Client: My target is an AraC-family transcriptional regulator from Bacteroidales, possibly just one domain: MASFRKGTHINPKEITITSLDEKLIQKALECIEKNMDNTEYNVEALSADMGLERSSLYRKMQAIAGQTPTEFMRSIRLKRAARLLESGQYSVQEISWMVGFNTPRYFSSYFKEMFGMTPSAYAARNRKQA

The starting nanobody is: QVQLQESGGGLVAAGGSLRLSCAASGNVLIINNMGWYRQAPGKERELVASINPAGETIYADSVKGRFTISRDNAKNTVYLAMASLKPEDTAVYYCAASLSKAPLEGMRSSEYYAYWGQGTQVTVSS

Structure prediction before any mutation:
Amino acid sequence: MASFRKGTHINPKEITITSLDEKLIQKALECIEKNMDNTEYNVEALSADMGLERSSLYRKMQAIAGQTPTEFMRSIRLKRAARLLESGQYSVQEISWMVGFNTPRYFSSYFKEMFGMTPSAYAARNRKQA
Amino acid sequence: QVQLQESGGGLVAAGGSLRLSCAASGNVLIINNMGWYRQAPGKERELVASINPAGETIYADSVKGRFTISRDNAKNTVYLAMASLKPEDTAVYYCAASLSKAPLEGMRSSEYYAYWGQGTQVTVSS
């Protein structure tokens, strides 16, 4: 149990997320990626796919990643969206659907919260920096 | 798994400049904060700088005004531009990445960083 703790060892070789914690995060990421464009894929579905009760998933995700399962899933979708924006191949609207948002306005709002700028601005900035 | 690879260390004269890079690979979508820590011989590992996905930064007082952290989310890479280097900056520099969003003060704590690089040596000669 516990992947992050204040006041524990700071030696890189002795600071460990357990192999079970890493496998849990890996499994969650795989489930989310498989269902990335499914707007109905929620925490209930994720917990079922992982073979965990919702309360257990919540507790483990908070301990390991410091996020609720809803927050974790949303963060993965937004990070995938950032990579799609960088490709230059899709509109903001298309990307919102590809990463499972029903509402482009919610997508843009959450994206700005995480990345500090709108999806359109993010795409424009990345082309200048590419 | 996430792996971090530092580059850009080396020997430089006092007053000189170096630019460190750290590229993340593997399950990079789970990474939130990225930062640089350093450890001189016989000293504890200390924060140098850290940056979140939105580009907000923190710095150790000892490097403020001389070092700049930046991040390229597209390349999953964090950079540390070091200028006006002093012999006291001599250390092994480690890249670190977190799974969780830490509050601003938590970005200073090494305990919030789940992944660490192997380190790159920076040596500043007088």

Where does it sit?

Consultant: On a mostly helical surface. All structures and outcomes here are computed: a modelled interface score, rather than an experiment, settles each comparison. Numbering is sequential along each chain, not an antibody scheme.

In CDR1, binder Leu29 lies against the target's own Leu29, Ile76, Lys79 and Arg80. Target Lys79 hydrogen-bonds to binder Asn32 and the backbone of binder Leu29 and Ile31. CDR2 meets target Met114, while CDR3 reaches target Ile17 and Ala65.

Client: What happens on mutating binder leucine 29 to phenylalanine?

Consultant: Predicted affinity is far lower. Leucine nestles among the target's helical side chains, whereas the mutant cannot be placed with confidence. The ring is probably too bulky. The starting design remains the incumbent, the best so far and the basis for the next mutant.

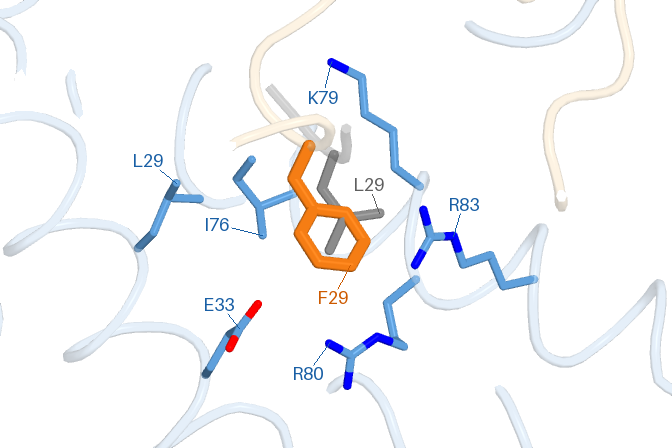
Leucine 29 to phenylalanine, old side chain gray and new orange, with target Leu29, Ile76, Lys79 and Arg80 in blue. These views use one predicted model apiece and draw its polar contacts as dashes; the discussion ignores those that don't recur across predictions.

Client: And tyrosine 115 to threonine?

Consultant: It is inferior by the score. This CDR3 tyrosine grazes target Ile17 and Glu22, apparently beyond threonine's reach. The binder also shifts, and its Asn27 loses a hydrogen bond to target Gln26.

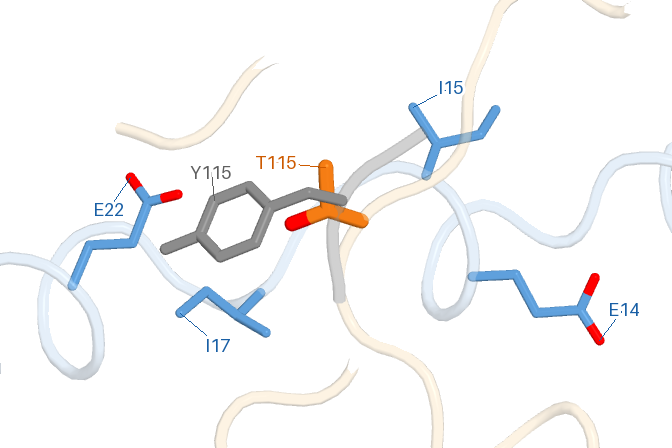
Tyrosine 115 to threonine, with target Ile17 and Glu22.

Client: Next door, alanine 114 to threonine?

Consultant: That is expected to enhance affinity and becomes the incumbent. Alanine rests on target Ile17, while threonine has no lasting partner. The benefit may be indirect: the binder repositions, bringing its Ile30 against target Leu29 and its Leu99 against target Ile25.

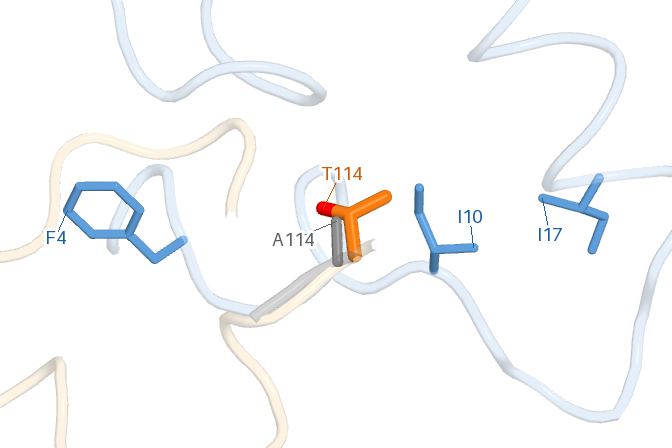
Alanine 114 to threonine, with target Phe4, Ile10 and Ile17.

Client: What about lysine 101 to arginine, alanine 102 to phenylalanine and glutamate 111 to glycine together?

Consultant: They are predicted to be tolerated, without gain, so the incumbent stays. Position 101 trades target Gln67 for Met114, while Phe102 and Gly111 only brush the target. Binder Leu99 leaves target Ile25, so gains and losses may cancel.

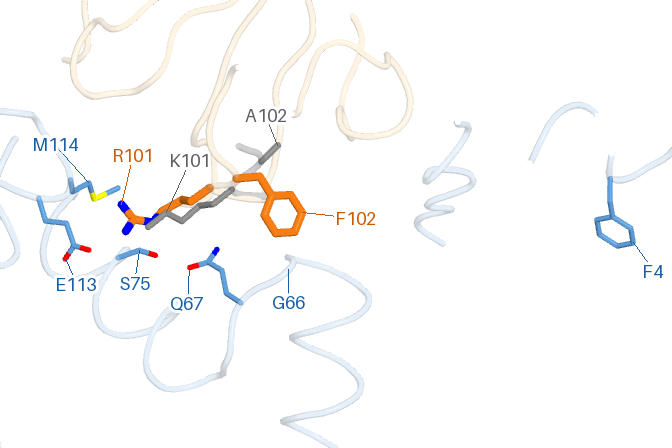
Lysine 101 to arginine and alanine 102 to phenylalanine, with target Gly66, Gln67 and Met114.

Client: In CDR1, asparagine 27 to tyrosine with asparagine 32 to tryptophan?

Consultant: The pair is predicted to be severely damaging. Asn27 lies against target Leu29 and Asn32 bonds to target Lys79, but the mutant has no reliable placement. Crowding or loss of that bond could be responsible; neither mutation can be singled out.

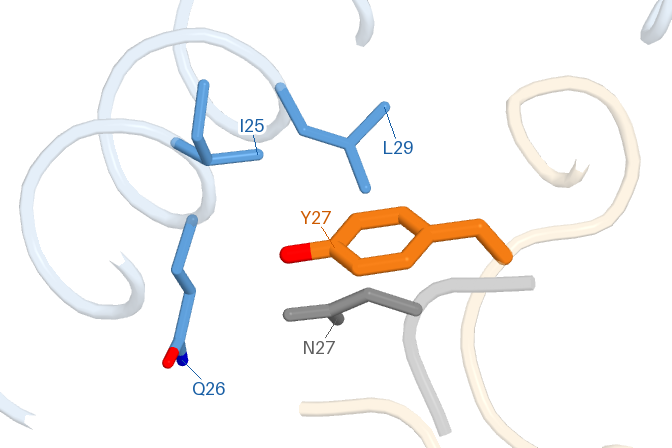
Asparagine 27 to tyrosine, overlaid on the earlier pose, with target Ile25, Gln26 and Leu29.

Client: In CDR2, proline 53 to leucine?

Consultant: This mutant is far inferior by the score. Proline sits against target Phe115, and with leucine no convincing complex emerges. Both are hydrophobic, so proline's compact shape or restraint of the loop probably matters.

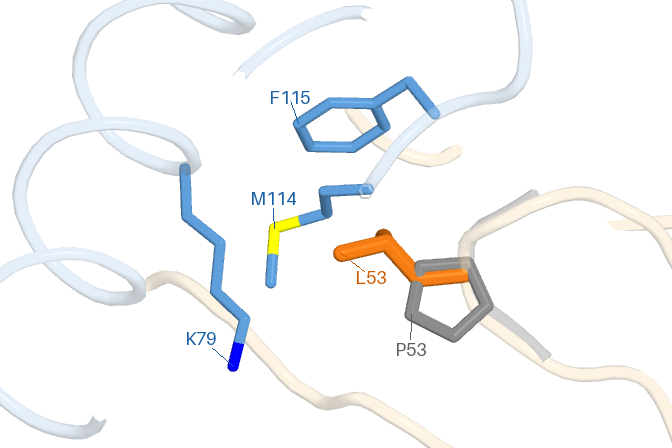
Proline 53 to leucine, overlaid on the earlier pose, with target Met114 and Phe115.

Client: How about isoleucine 30 to valine with lysine 101 to histidine?

Consultant: Predicted affinity is higher, and both carry forward. In a shifted pose, the smaller valine keeps target Ile25 and Phe72 but releases target Leu29. Histidine retains lysine's contact with target Gln67 and adds a hydrogen bond to it. Either could contribute.

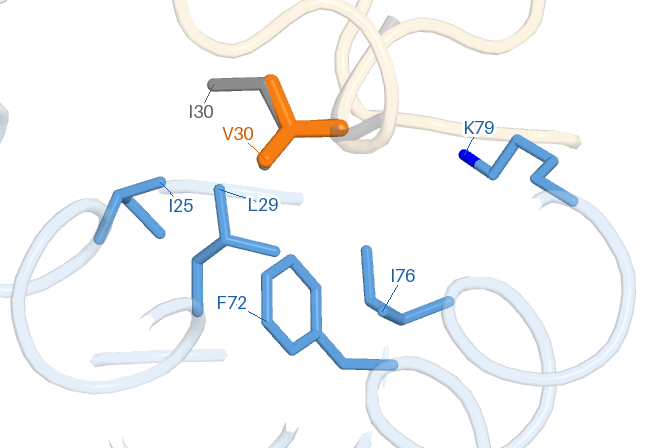
Isoleucine 30 to valine, with target Ile25, Leu29 and Phe72.

Client: And valine 30 to aspartate, proline 53 to arginine and glutamate 111 to tyrosine?

Consultant: They are expected to reduce affinity sharply. The mutant's placement is uncertain. Glu111 has no stable contact to lose, but Val30 covers target Ile25 and Phe72, and Pro53 covers target Met114 and Phe115. Putting charges on those nonpolar patches is a likely cost.

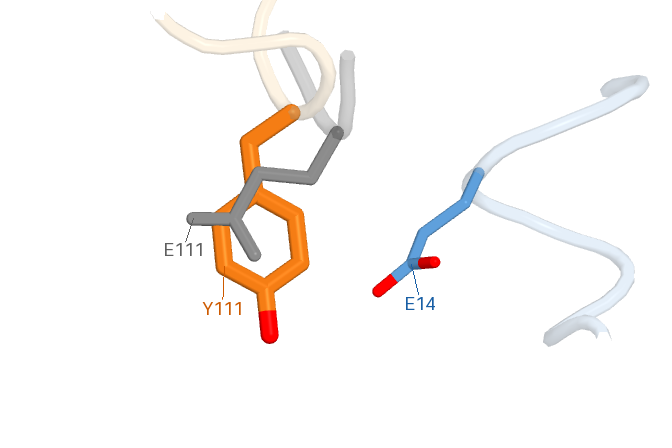
Glutamate 111 to tyrosine, overlaid on the earlier pose, with target Glu14.

Client: What of alanine 54 to valine, glutamate 111 to aspartate and threonine 114 to alanine?

Consultant: Predicted affinity is much lower. Asp111 gains a salt bridge to target Arg5, but position 54 loses its backbone hydrogen bond with target Met114. Binder position 114 leaves target Ile17, which threonine touches in the incumbent. Binder Leu99 also loses target Ile25 and a backbone hydrogen bond to target Gln67. The bridge apparently cannot compensate.

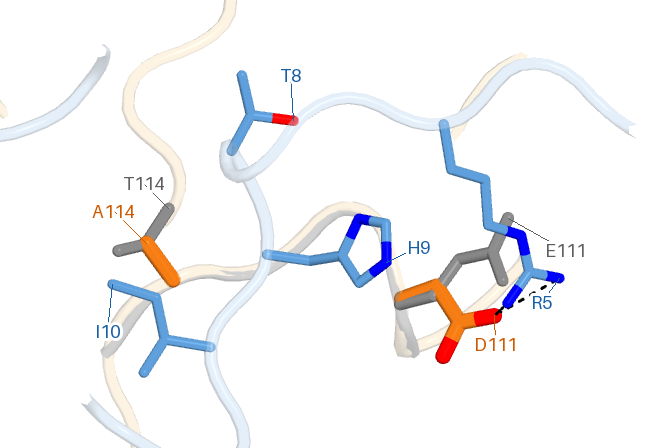
Glutamate 111 to aspartate and threonine 114 to alanine, old binder overlaid on the new pose, with target Arg5 and Ile10.

Client: Suppose we take valine 30 to isoleucine alone?

Consultant: The reversal is inferior by the score, so valine helps in its own right here. Isoleucine regains target Leu29, but the binder moves: Asn32 loses its bond to target Lys79, and Leu99 its hold on target Ala65 and Gln67. One extra carbon seems to unsettle contacts elsewhere.

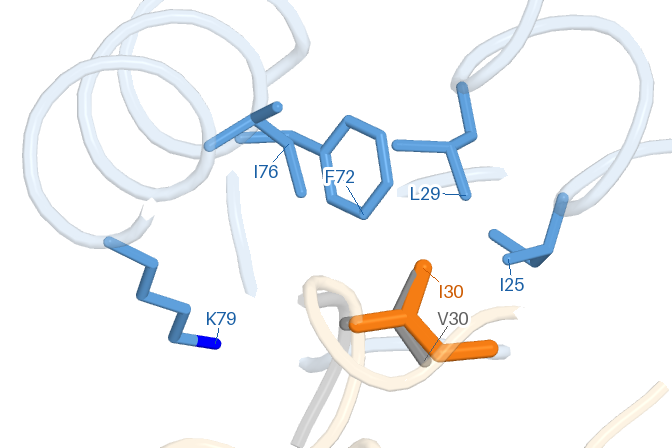
Valine 30 to isoleucine, with target Ile25, Leu29 and Phe72.

Client: And threonine 114 to asparagine?

Consultant: It is predicted to be advantageous, giving a new incumbent. Where threonine leans on target Ile17, asparagine pairs with it backbone to backbone and also hydrogen-bonds to the backbone of target Ile64. These bonds plausibly outweigh the one lost between binder His101 and target Gln67.

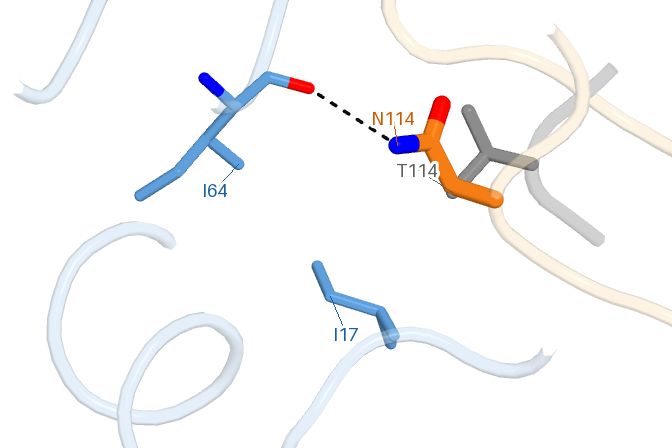
Threonine 114 to asparagine, with target Ile17 and Ile64.

Client: What about isoleucine 58 to alanine, histidine 101 to leucine and tyrosine 113 to tryptophan?

Consultant: That mutant is superior by the score, and all three are kept. Histidine only skims target Gln67 and Met114, whereas leucine settles against that methionine, a suitable nonpolar partner. Trp113 newly grazes target Thr16, position 58 stays out of contact, and binder Leu29 regains target Arg80. Leu101 is a plausible contributor, but its effect is not isolated.

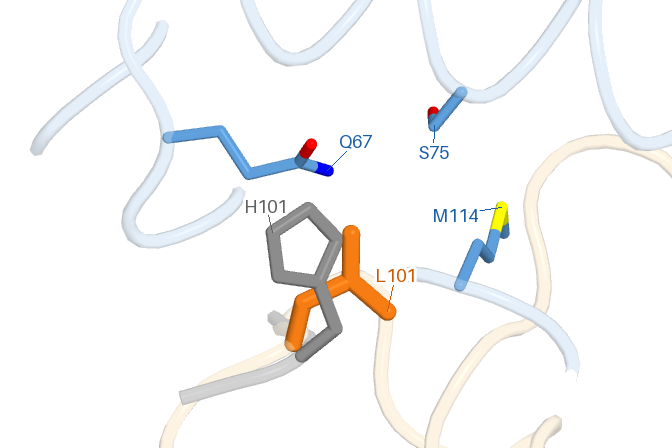
Histidine 101 to leucine, with target Gln67, Ser75 and Met114.

Client: How does leucine 29 to aspartate fare?

Consultant: It is expected to reduce affinity. Aspartate keeps the backbone bond to target Lys79 and forms salt bridges with target Arg80 and Arg83. However, it gives up leucine's packing and approaches the negatively charged target Glu33. Hydrophobic fit seems worth more here than charge pairing.

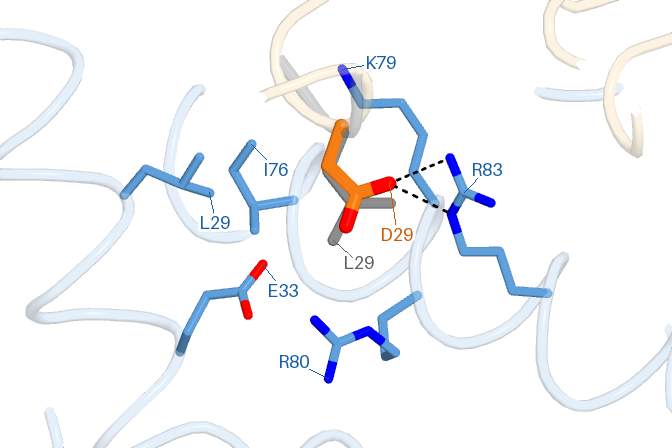
Leucine 29 to aspartate, with target Glu33, Lys79, Arg80 and Arg83.

Client: And leucine 99 to glycine?

Consultant: That is predicted to be highly damaging. Leucine lies across target Ile25, Ile64 and Ala65, with its backbone bonded to target Gln67. Glycine scarcely reaches the surface. The pose changes and binder Asn114 loses its bond to target Ile64, suggesting that leucine anchors CDR3.

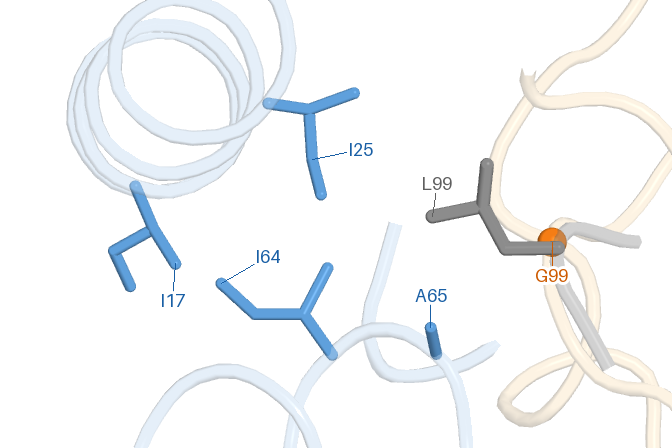
Leucine 99 to glycine, with target Ile25, Ile64 and Ala65.

Client: What does tyrosine 115 to leucine do?

Consultant: Predicted affinity is lower. In this incumbent, tyrosine rests against target Ile17 and Glu22 and hydrogen-bonds to the glutamate. Leucine merely brushes Ile17, and binder Gln1 also loses its bond to Glu22. As with threonine, the missing ring and its far-reaching hydroxyl may explain the drop.

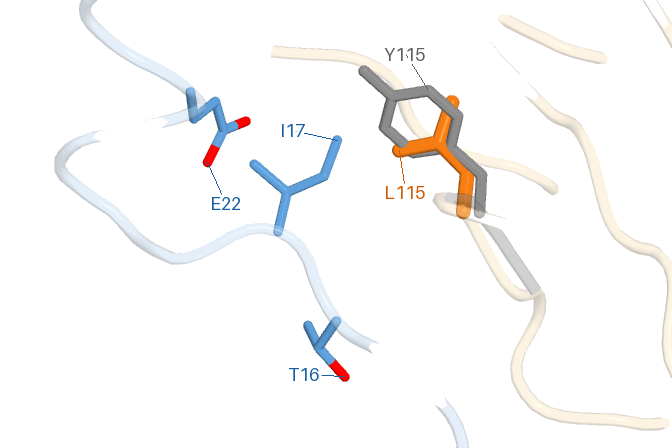
Tyrosine 115 to leucine, with target Ile17 and Glu22.

Client: And alanine 54 to valine by itself?

Consultant: It is far inferior by the score. Valine still touches target Phe115, but the backbone bond with target Met114 disappears again. A branched side chain probably keeps the backbones apart.

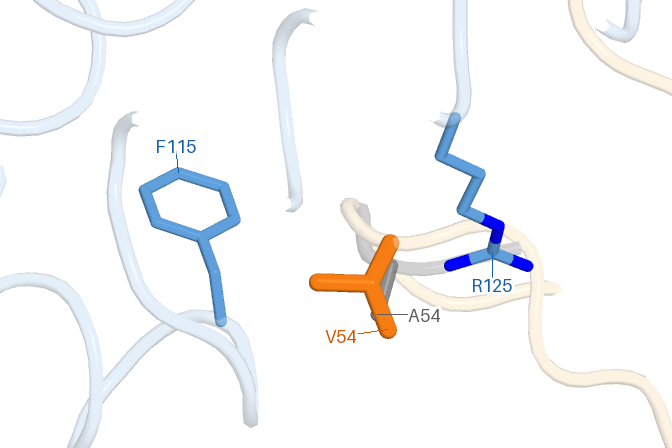
Alanine 54 to valine, old binder overlaid on the new pose, with target Phe115 and Arg125.

Client: How about alanine 54 to methionine, glutamate 111 to isoleucine and asparagine 114 to isoleucine?

Consultant: They are expected to reduce affinity greatly. Met54 touches target Met114 without the backbone bond, and Ile111 makes only glancing contact. Ile114 exchanges the bond to target Ile64 for packing against target Ile17 and Glu22. The binder also shifts, putting its Asp72 near the like-charged target Glu86. The blame cannot be divided among the three.

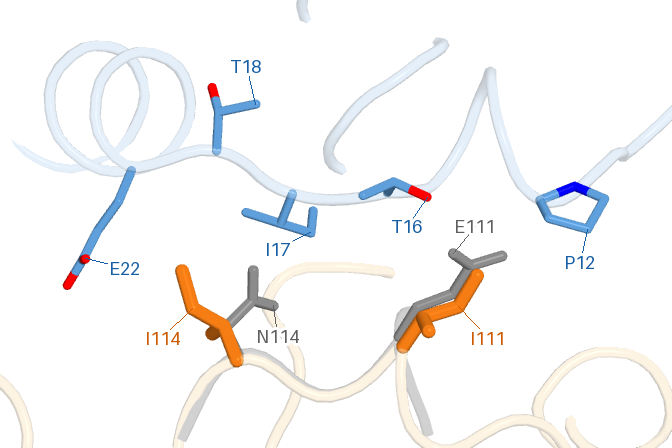
Asparagine 114 to isoleucine and glutamate 111 to isoleucine, old binder overlaid on the new pose, with target Thr16, Ile17 and Glu22.

Client: Which design comes out best?

Consultant: The one carrying Val30, Ala58, Leu101, Trp113 and Asn114. It is far superior to the start by the score, with a confidently modelled interface: QVQLQESGGGLVAAGGSLRLSCAASGNVLVINNMGWYRQAPGKERELVASINPAGETAYADSVKGRFTISRDNAKNTVYLAMASLKPEDTAVYYCAASLSLAPLEGMRSSEYWNYWGQGTQVTVSS

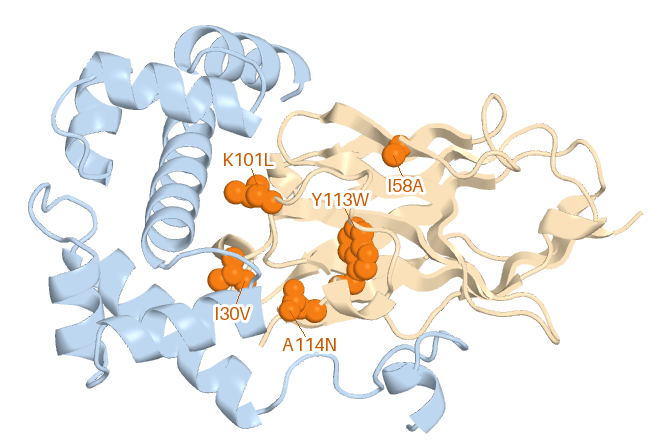
The final complex, target pale blue and binder pale orange, with side chains that differ from the start as orange spheres.

Client: So what does this target want from a binder?

Consultant: The predictions favor closely sized aliphatic side chains against its helices: binder Leu29 beside target Ile76 and Lys79, Val30 on target Ile25, and Leu99 across target Ile25, Ile64 and Ala65. At target Met114 and Phe115, they favor the binder's compact Pro53 and small Ala54, and perhaps its Leu101.

Hydrogen bonds surround that packing: CDR1, including Asn32, to target Lys79, binder Asn114 to the backbone of target Ile64, and binder Tyr115 to target Glu22.

The predictions disfavor extra bulk at binder positions 29, 30, 53 and 54, charges on the nonpolar patches, and trimming Leu99 or Tyr115. New salt bridges do not appear to repay lost packing or backbone hydrogen bonds.